Q: The target is CTP synthase from Actinomycetes, with this sequence: MNEDIEGYENSLELALFREYRDVIGLFKYVVETERRFYLCNQVDVQARPVGGDVYFELKLTDAWVWDIYRSSRFVRSVHVVTFKDVNVEELSKPELNIP

The starting minibinder is: PKVETLKAKTFDEIKKLAIEEAKEAKKENPNIKSEIPIFKRGDNYFAIVVEQDEDDEDVVILDIDKNGDDTLVYEFVYGENQ

Folding the sequences together gives this model.
């Protein structure tokens, strides 16, 4: 019977989503790689050559990492290396309607 | 931390290049430890040399699919402090 294991994982996923909902307002950017999702307040993306191929090096500052298994998802500085595409989006802040 | 990525056609060459990079880093700062996964991707080998002072608390995440296009073939540490 694997129902207790599935129920436990579903509750962890729900808790992660609740945490995300609670913290998203603290961050300026969403960063997505193929395998992970990040929130952060500063992001630097560099495409770097390696022998005719290209990889991406990201530096995320004041970050939150979407990872169900991390003991702490807030991370002051994260370096990410990936050979796949990267997406960076700036989050809208409703309280900054003032011109 | 500093991340250097290297590419070669053979395992022997990529490991040699990675060790040379790690040695150079340790000459410049004796407190650096280099963690070096080596991956095979298609016909090429890649080394990701993660050069980090032991006091550096920054997190490095390698967003590389271990079960997809890239296969981890070896991993080692260079320059462990005594």
């Amino acid at each position: 019977m694997n129902e207790d294991i599935e129920g436990y994982e579903n509750s962890l996923e729900l808790a992660l989503f609740r945490e995300y909902r609670d913290v998203i307002g603290l961050f300026k950017y969403v960063v997505e790689t193929e395998r992970r999702f990040y929130l952060c307040n500063q992001v630097d993306v560099q495409a770097r050559p390696v022998g005719g191929d290209v990889y991406f090096e990201l530096k995320l500052t004041d970050a939150w990492v979407w990872d169900i298994y991390r003991s702490s998802r807030f991370v002051r500085s994260v370096h990410v290396v990936t050979f796949k595409d990267v997406n960076v989006e700036e989050l809208s802040k409703p309280e900054l309607n003032i011109p | 931390p500093k991340v250097e990525t290297l590419k070669a056609k053979t395992f022997d060459e990529i490991k040699k290049l990675a060790i040379e990079e790690a040695k150079e880093a340790k000459k410049e700062n004796p407190n650096i430890k280099s963690e070096i996964p080596i991956f095979k991707r298609g016909d090429n080998y890649f080394a990701i040399v993660v050069e980090q002072d032991e006091d550096d608390e920054d997190v490095v995440i390698l967003d590389i699919d271990k079960n997809g296009d890239d296969t981890l073939v070896y991993e080692f540490v260079y320059g462990e402090n005594q």

A: All structures and effects on binding here are computed predictions, not laboratory measurements.

Q: Binder Leu6, in strand 1, grazes target Val50, while binder Asp58, in a loop, hydrogen-bonds to target Ser77. Is the L6F/D58P variant better, worse or the same as the start for binding?

A: Far worse, by prediction, with no reliable placement on the target. Proline cannot make the side-chain hydrogen bond and may distort the loop, but this variant cannot separate the two edits.

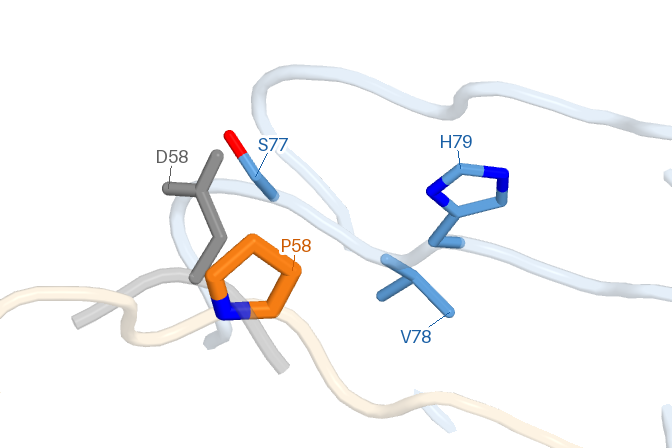
D58P is shown near target Ser77, Val78 and His79, with the old side chain gray, the new one orange and target residues blue. Each close-up shows one of several predicted models, with close polar atoms joined by dashes; the discussion ignores those that don't recur across predictions.

Q: Binder loop residue Asp63 hydrogen-bonds to target Thr33 and Thr82, touches Arg35 and pairs backbones with Val81. If I introduce D63T, does binding go down?

A: Yes, predicted binding drops sharply, and the complex becomes uncertain. Threonine branches early and has no charge, so it probably cannot replace a carboxylate beside the target's hydroxyl groups and arginine.

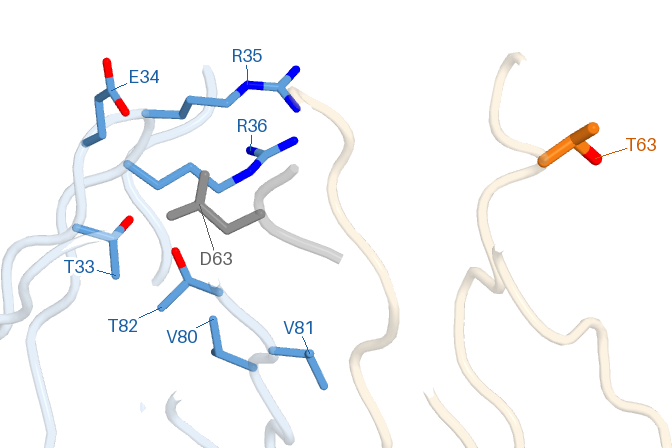
D63T is laid onto the earlier design's pose, beside target Thr33, Arg35, Val81 and Thr82.

Q: Next along that binder loop, Ile64 rests on target Phe83, and its backbone hydrogen-bonds to target Arg35. What happens to binding when the binder carries I64V?

A: It is predicted to deteriorate greatly, leaving no trustworthy arrangement to inspect. Valine is only one carbon smaller, which suggests that isoleucine's extra reach matters for meeting the aromatic ring or supporting the loop.

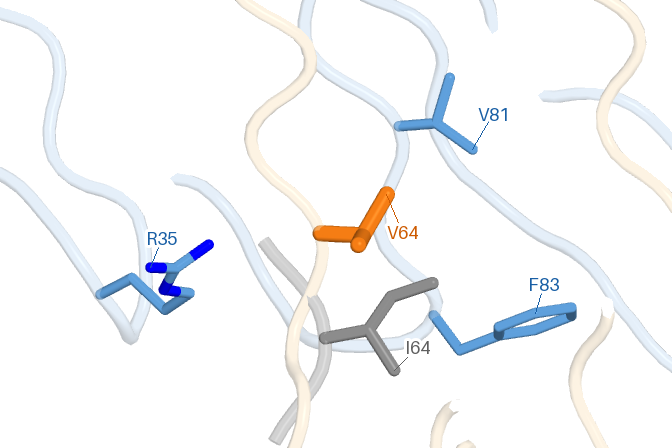
I64V is shown with target Arg35, Val81 and Phe83.

Q: Binder Ile61, in strand 4, lies against target Arg36, Val65 and Val78 and pairs backbones with His79 and Val81. Does I61W make this a better binder?

A: No, a much worse one in the prediction, which cannot settle on a bound position. The bulky indole probably does not fit where isoleucine sits and could pry the paired strands apart.

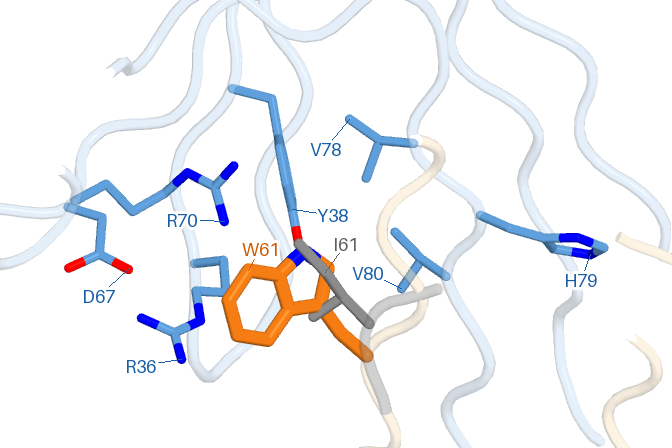
I61W appears among target Arg36, Tyr38, Val78 and His79.

Q: Binder Val3, in strand 1, touches target Val81. Is the V3I variant better, worse or the same?

A: Better, as modelled, so V3I enters the working design. Ile3 keeps target Val81 and also reaches Glu57, while binder Asp58 gains a hydrogen bond to target His79. The added carbon probably lets it cover more of the target's sheet while keeping the branched shape that suits a strand.

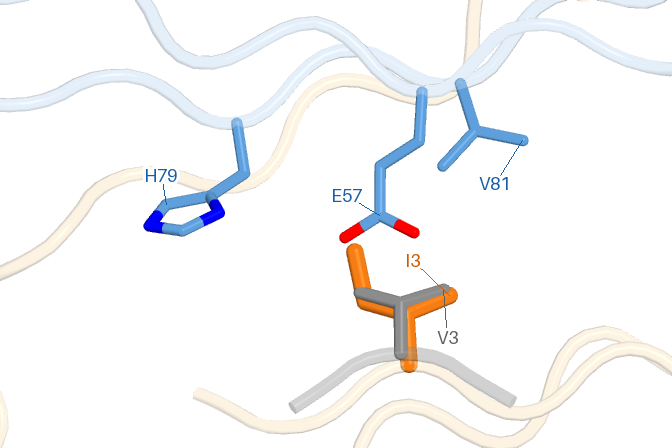
V3I is shown beside target Glu57, His79 and Val81.

Q: Pro1, at the binder's tip, leans on target His79. Binder Val59, in strand 4, touches target Val75 and pairs backbones with Ser77 and His79. If I introduce P1Y/V59Q, does binding go down?

A: Yes, it is expected to fall steeply, and no dependable complex emerges. Glutamine may be too polar and flexible for that strand position, or tyrosine too large for the tip; either edit could be responsible.

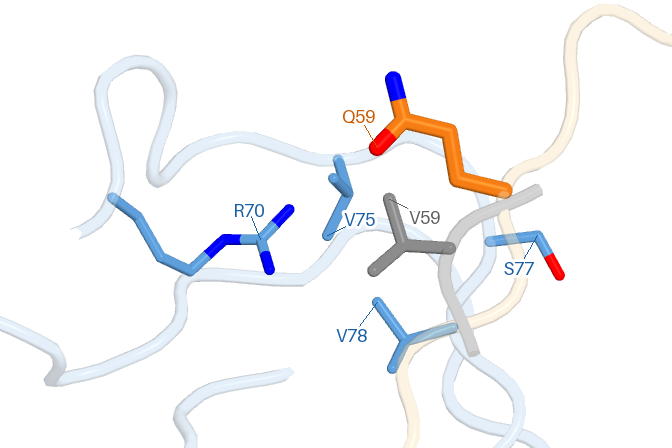
V59Q is drawn with target Arg70, Val75, Ser77 and Val78.

Q: Binder Asp69, in a loop, forms a salt bridge with target Lys84. What happens to binding with D69T?

A: Predicted binding stays about level, and the edit is not kept. Thr69 only brushes the lysine, and the salt bridge is gone. That pairing probably adds little, as is common where water competes for the charges.

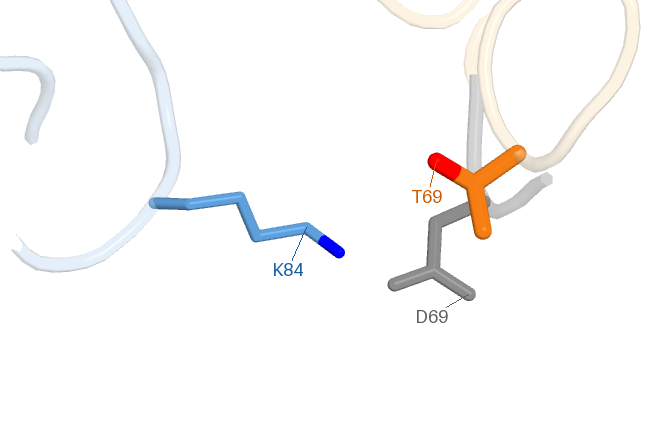
D69T is shown next to target Lys84.

Q: Returning to binder Pro1 and its contact with target His79, does P1I make a better binder?

A: No, a worse one by prediction, so proline stays. Ile1 still touches the histidine, and binder Lys7 picks up a contact with target Gly51. These contacts do not explain the decline.

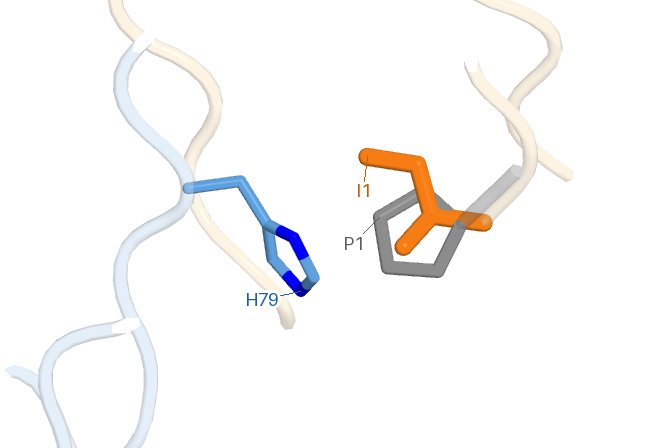
P1I appears beside target His79.

Q: Binder Arg41, in strand 2, lies against target Phe83. Is the R41F variant better, worse or the same as the working design?

A: About the same, as computed, and it is not carried forward. Phe41 makes no consistent target contact. Binder Asp63 trades its backbone hydrogen bond to target Thr82 for a bond to the backbone of target Glu34, and binder Asp70 gains a salt bridge with target Lys84. The arginine's contact may be dispensable, or these changes may offset its loss.

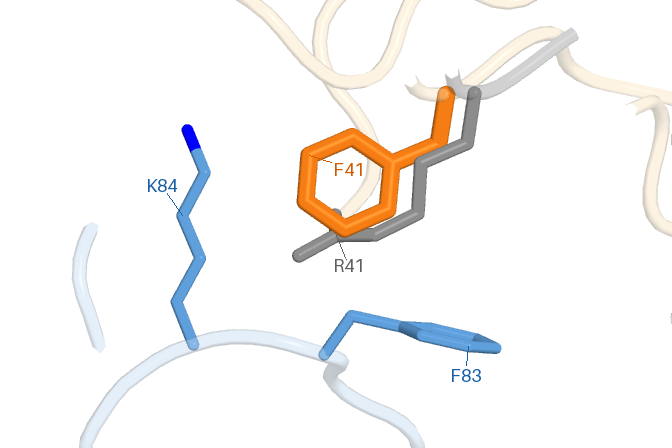
R41F is shown with target Phe83 and Lys84.

Q: Binder Phe46, in strand 3, touches target Val50 and Phe83, and binder Asp63 makes its hydrogen bonds around target Thr33 and Arg35. If I introduce F46M/D63Y, does binding go down?

A: Yes, modelled binding drops heavily, with no convincing docked structure. Replacing the small carboxylate with a large ring is a plausible cause, given D63T, but losing the aromatic packing of Phe46 could also contribute.

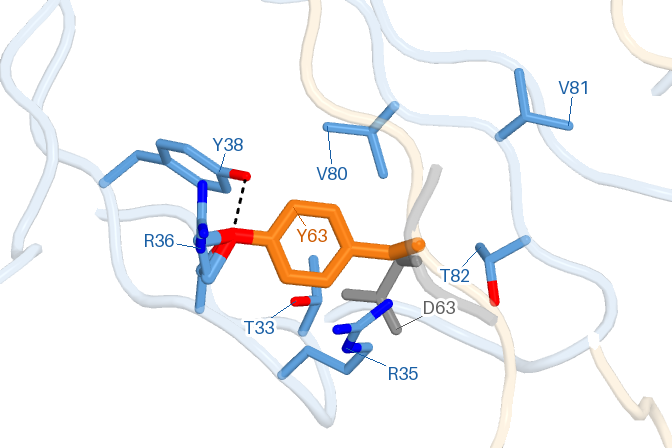
D63Y is drawn among target Thr33, Arg35, Val81 and Thr82.

Q: Binder Ile3 now sits against target Glu57 and Val81. What happens to binding when the binder carries I3T?

A: It deteriorates greatly in the prediction. Thr3 hydrogen-bonds to target Glu57 but leaves Val81, and the binder shifts. Binder Lys7 loses its salt bridge with target Asp53, and binder Asp58 its hydrogen bonds to target Ser77 and His79. Binder Arg41 now pairs with target Asp53, and binder Ile48 meets target Tyr55, apparently without compensating. Nonpolar contact at position 3 probably helps hold the binder in place.

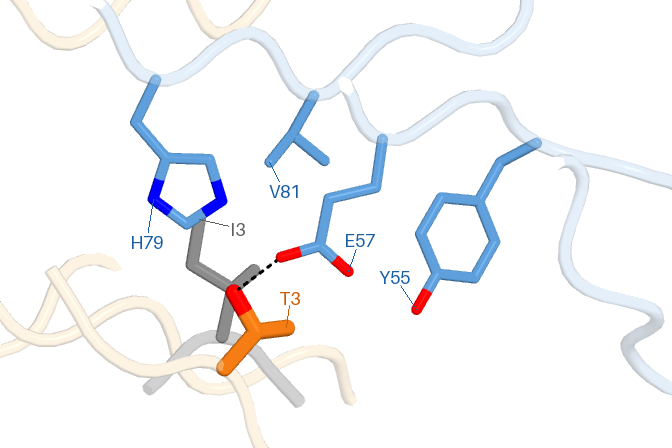
I3T is shown with target Tyr55, Glu57, His79 and Val81.

Q: With binder Ile3 touching the acidic target Glu57 as well as Val81, does I3K make a better binder?

A: No, it is predicted to be far worse, and its position on the target is unresolved. Lysine could in principle pair with glutamate, but it probably gives up the compact hydrophobic contact that valine and isoleucine both make with target Val81.

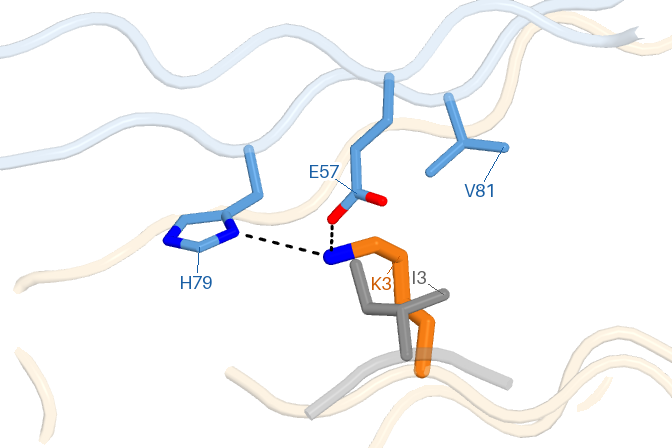
I3K appears near target Glu57, His79 and Val81.

Q: Binder Val60, in strand 4, only skims target His79. Is the V60K variant better, worse or the same?

A: Far worse, as modelled, with no credible bound arrangement. So slight a contact does not account for that. Valine may instead support the binder's own fold, steadying the strand that pairs with the target.

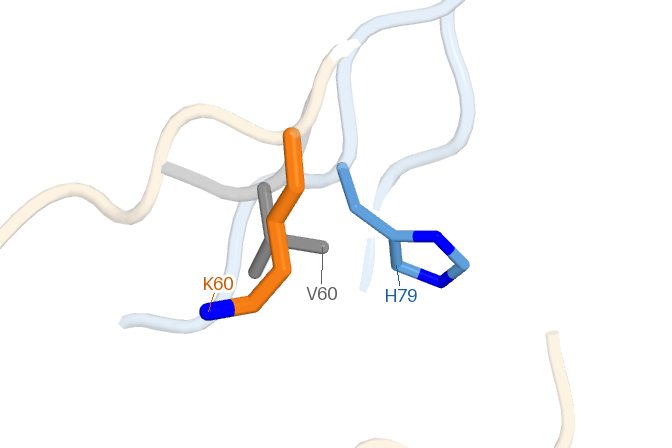
V60K is shown beside target His79.

Q: Binder Leu6 still grazes target Val50, and binder Asp58 hydrogen-bonds to target Ser77 and His79. If I introduce L6F/D58T, does binding go down?

A: No, predicted binding goes up, and both edits join the working design. Phe6 hardly reaches target Val50. Thr58 keeps the hydrogen bond to target Ser77, touches His79 without bonding to it and adds contact with Val78. The contrast with L6F/D58P suggests that threonine suits this loop better than proline, though that variant also lacks V3I. Neither edit appears alone, so the credit belongs to the pair.

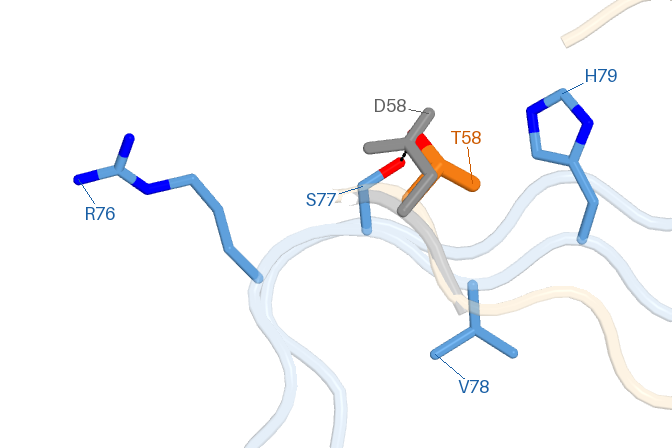
D58T is drawn with target Arg76, Ser77, Val78 and His79.

Q: Binder Phe39, in strand 2, has no lasting contact with the target. What happens to binding with F39L?

A: It is expected to stay roughly level, so phenylalanine remains. Leu39 does reach target Phe83, but that added contact seems to contribute too little to matter.

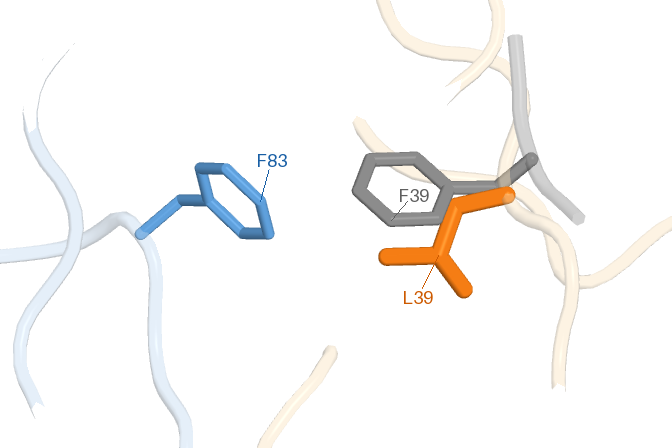
F39L is shown near target Phe83.

Q: Binder Thr5, in strand 1, rests on target Val50 and Tyr55 and hydrogen-bonds to the tyrosine. Does T5V make this a better binder?

A: Yes, by prediction it does, and the working design takes it on. Val5 touches both target residues without the hydrogen bond. Valine has nearly threonine's shape, with a methyl in place of the hydroxyl, which probably suits this largely nonpolar patch and avoids the cost of stripping water from a polar group.

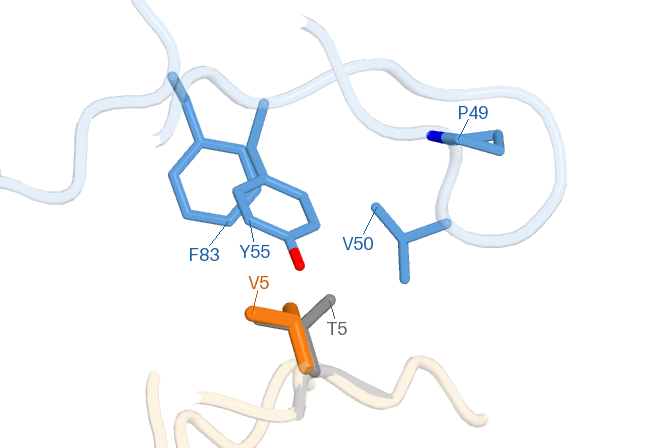
T5V appears with target Pro49, Val50, Tyr55 and Phe83.

Q: Binder Thr58 hydrogen-bonds to target Ser77 and also touches Val78 and His79. Is the T58N variant better, worse or the same?

A: Worse, as computed, so threonine stays. Asn58 keeps that hydrogen bond and the histidine contact but no longer nestles against target Ser77 and Val78. Elsewhere, binder Ile48 meets target Phe83, while binder Asp63 loses its bond to the backbone of target Glu34 and sits near that residue's negative charge. Poorer loop packing and this repulsion may both contribute.

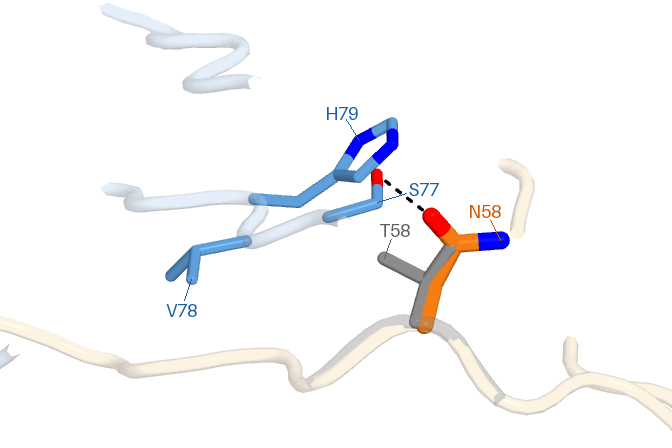
T58N is shown beside target Ser77, Val78 and His79.

Q: Which design comes out best overall?

A: The one carrying V3I/T5V/L6F/D58T, which is predicted to bind far better than the start and has a confidently modelled interface. Its sequence is: PKIEVFKAKTFDEIKKLAIEEAKEAKKENPNIKSEIPIFKRGDNYFAIVVEQDEDDETVVILDIDKNGDDTLVYEFVYGENQ

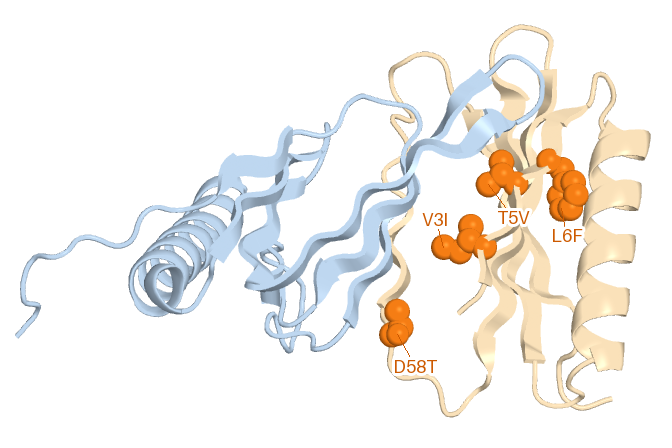
The whole final complex is shown with the target pale blue, the binder pale orange and the side chains that differ from the start as orange spheres.

Q: What does this target want from a binder?

A: The predictions favor backbone pairing of binder Val59, Ile61 and Asp63 with the target strand running from Ser77 to Val81. Along that stretch they favor isoleucine at binder position 61 against target Arg36, Tyr38 and Val78, aspartate at 63 by target Thr33 and Arg35, and isoleucine at 64 on target Phe83. Threonine at 58, seen only alongside Phe6, offers both packing and a hydrogen bond to target Ser77.

On binder strand 1, they favor branched nonpolar side chains: Ile3 on target Val81, and Val5 on target Val50 and Tyr55. Binder positions 39, 41 and 69 tolerate the edits tried without gaining from them.

The predictions argue against polar or charged residues at binder position 3, lysine at 60, great bulk at 61, a shorter side chain at 64 and loss of the carboxylate at 63. Less strongly, they disfavor isoleucine at 1 and asparagine at 58.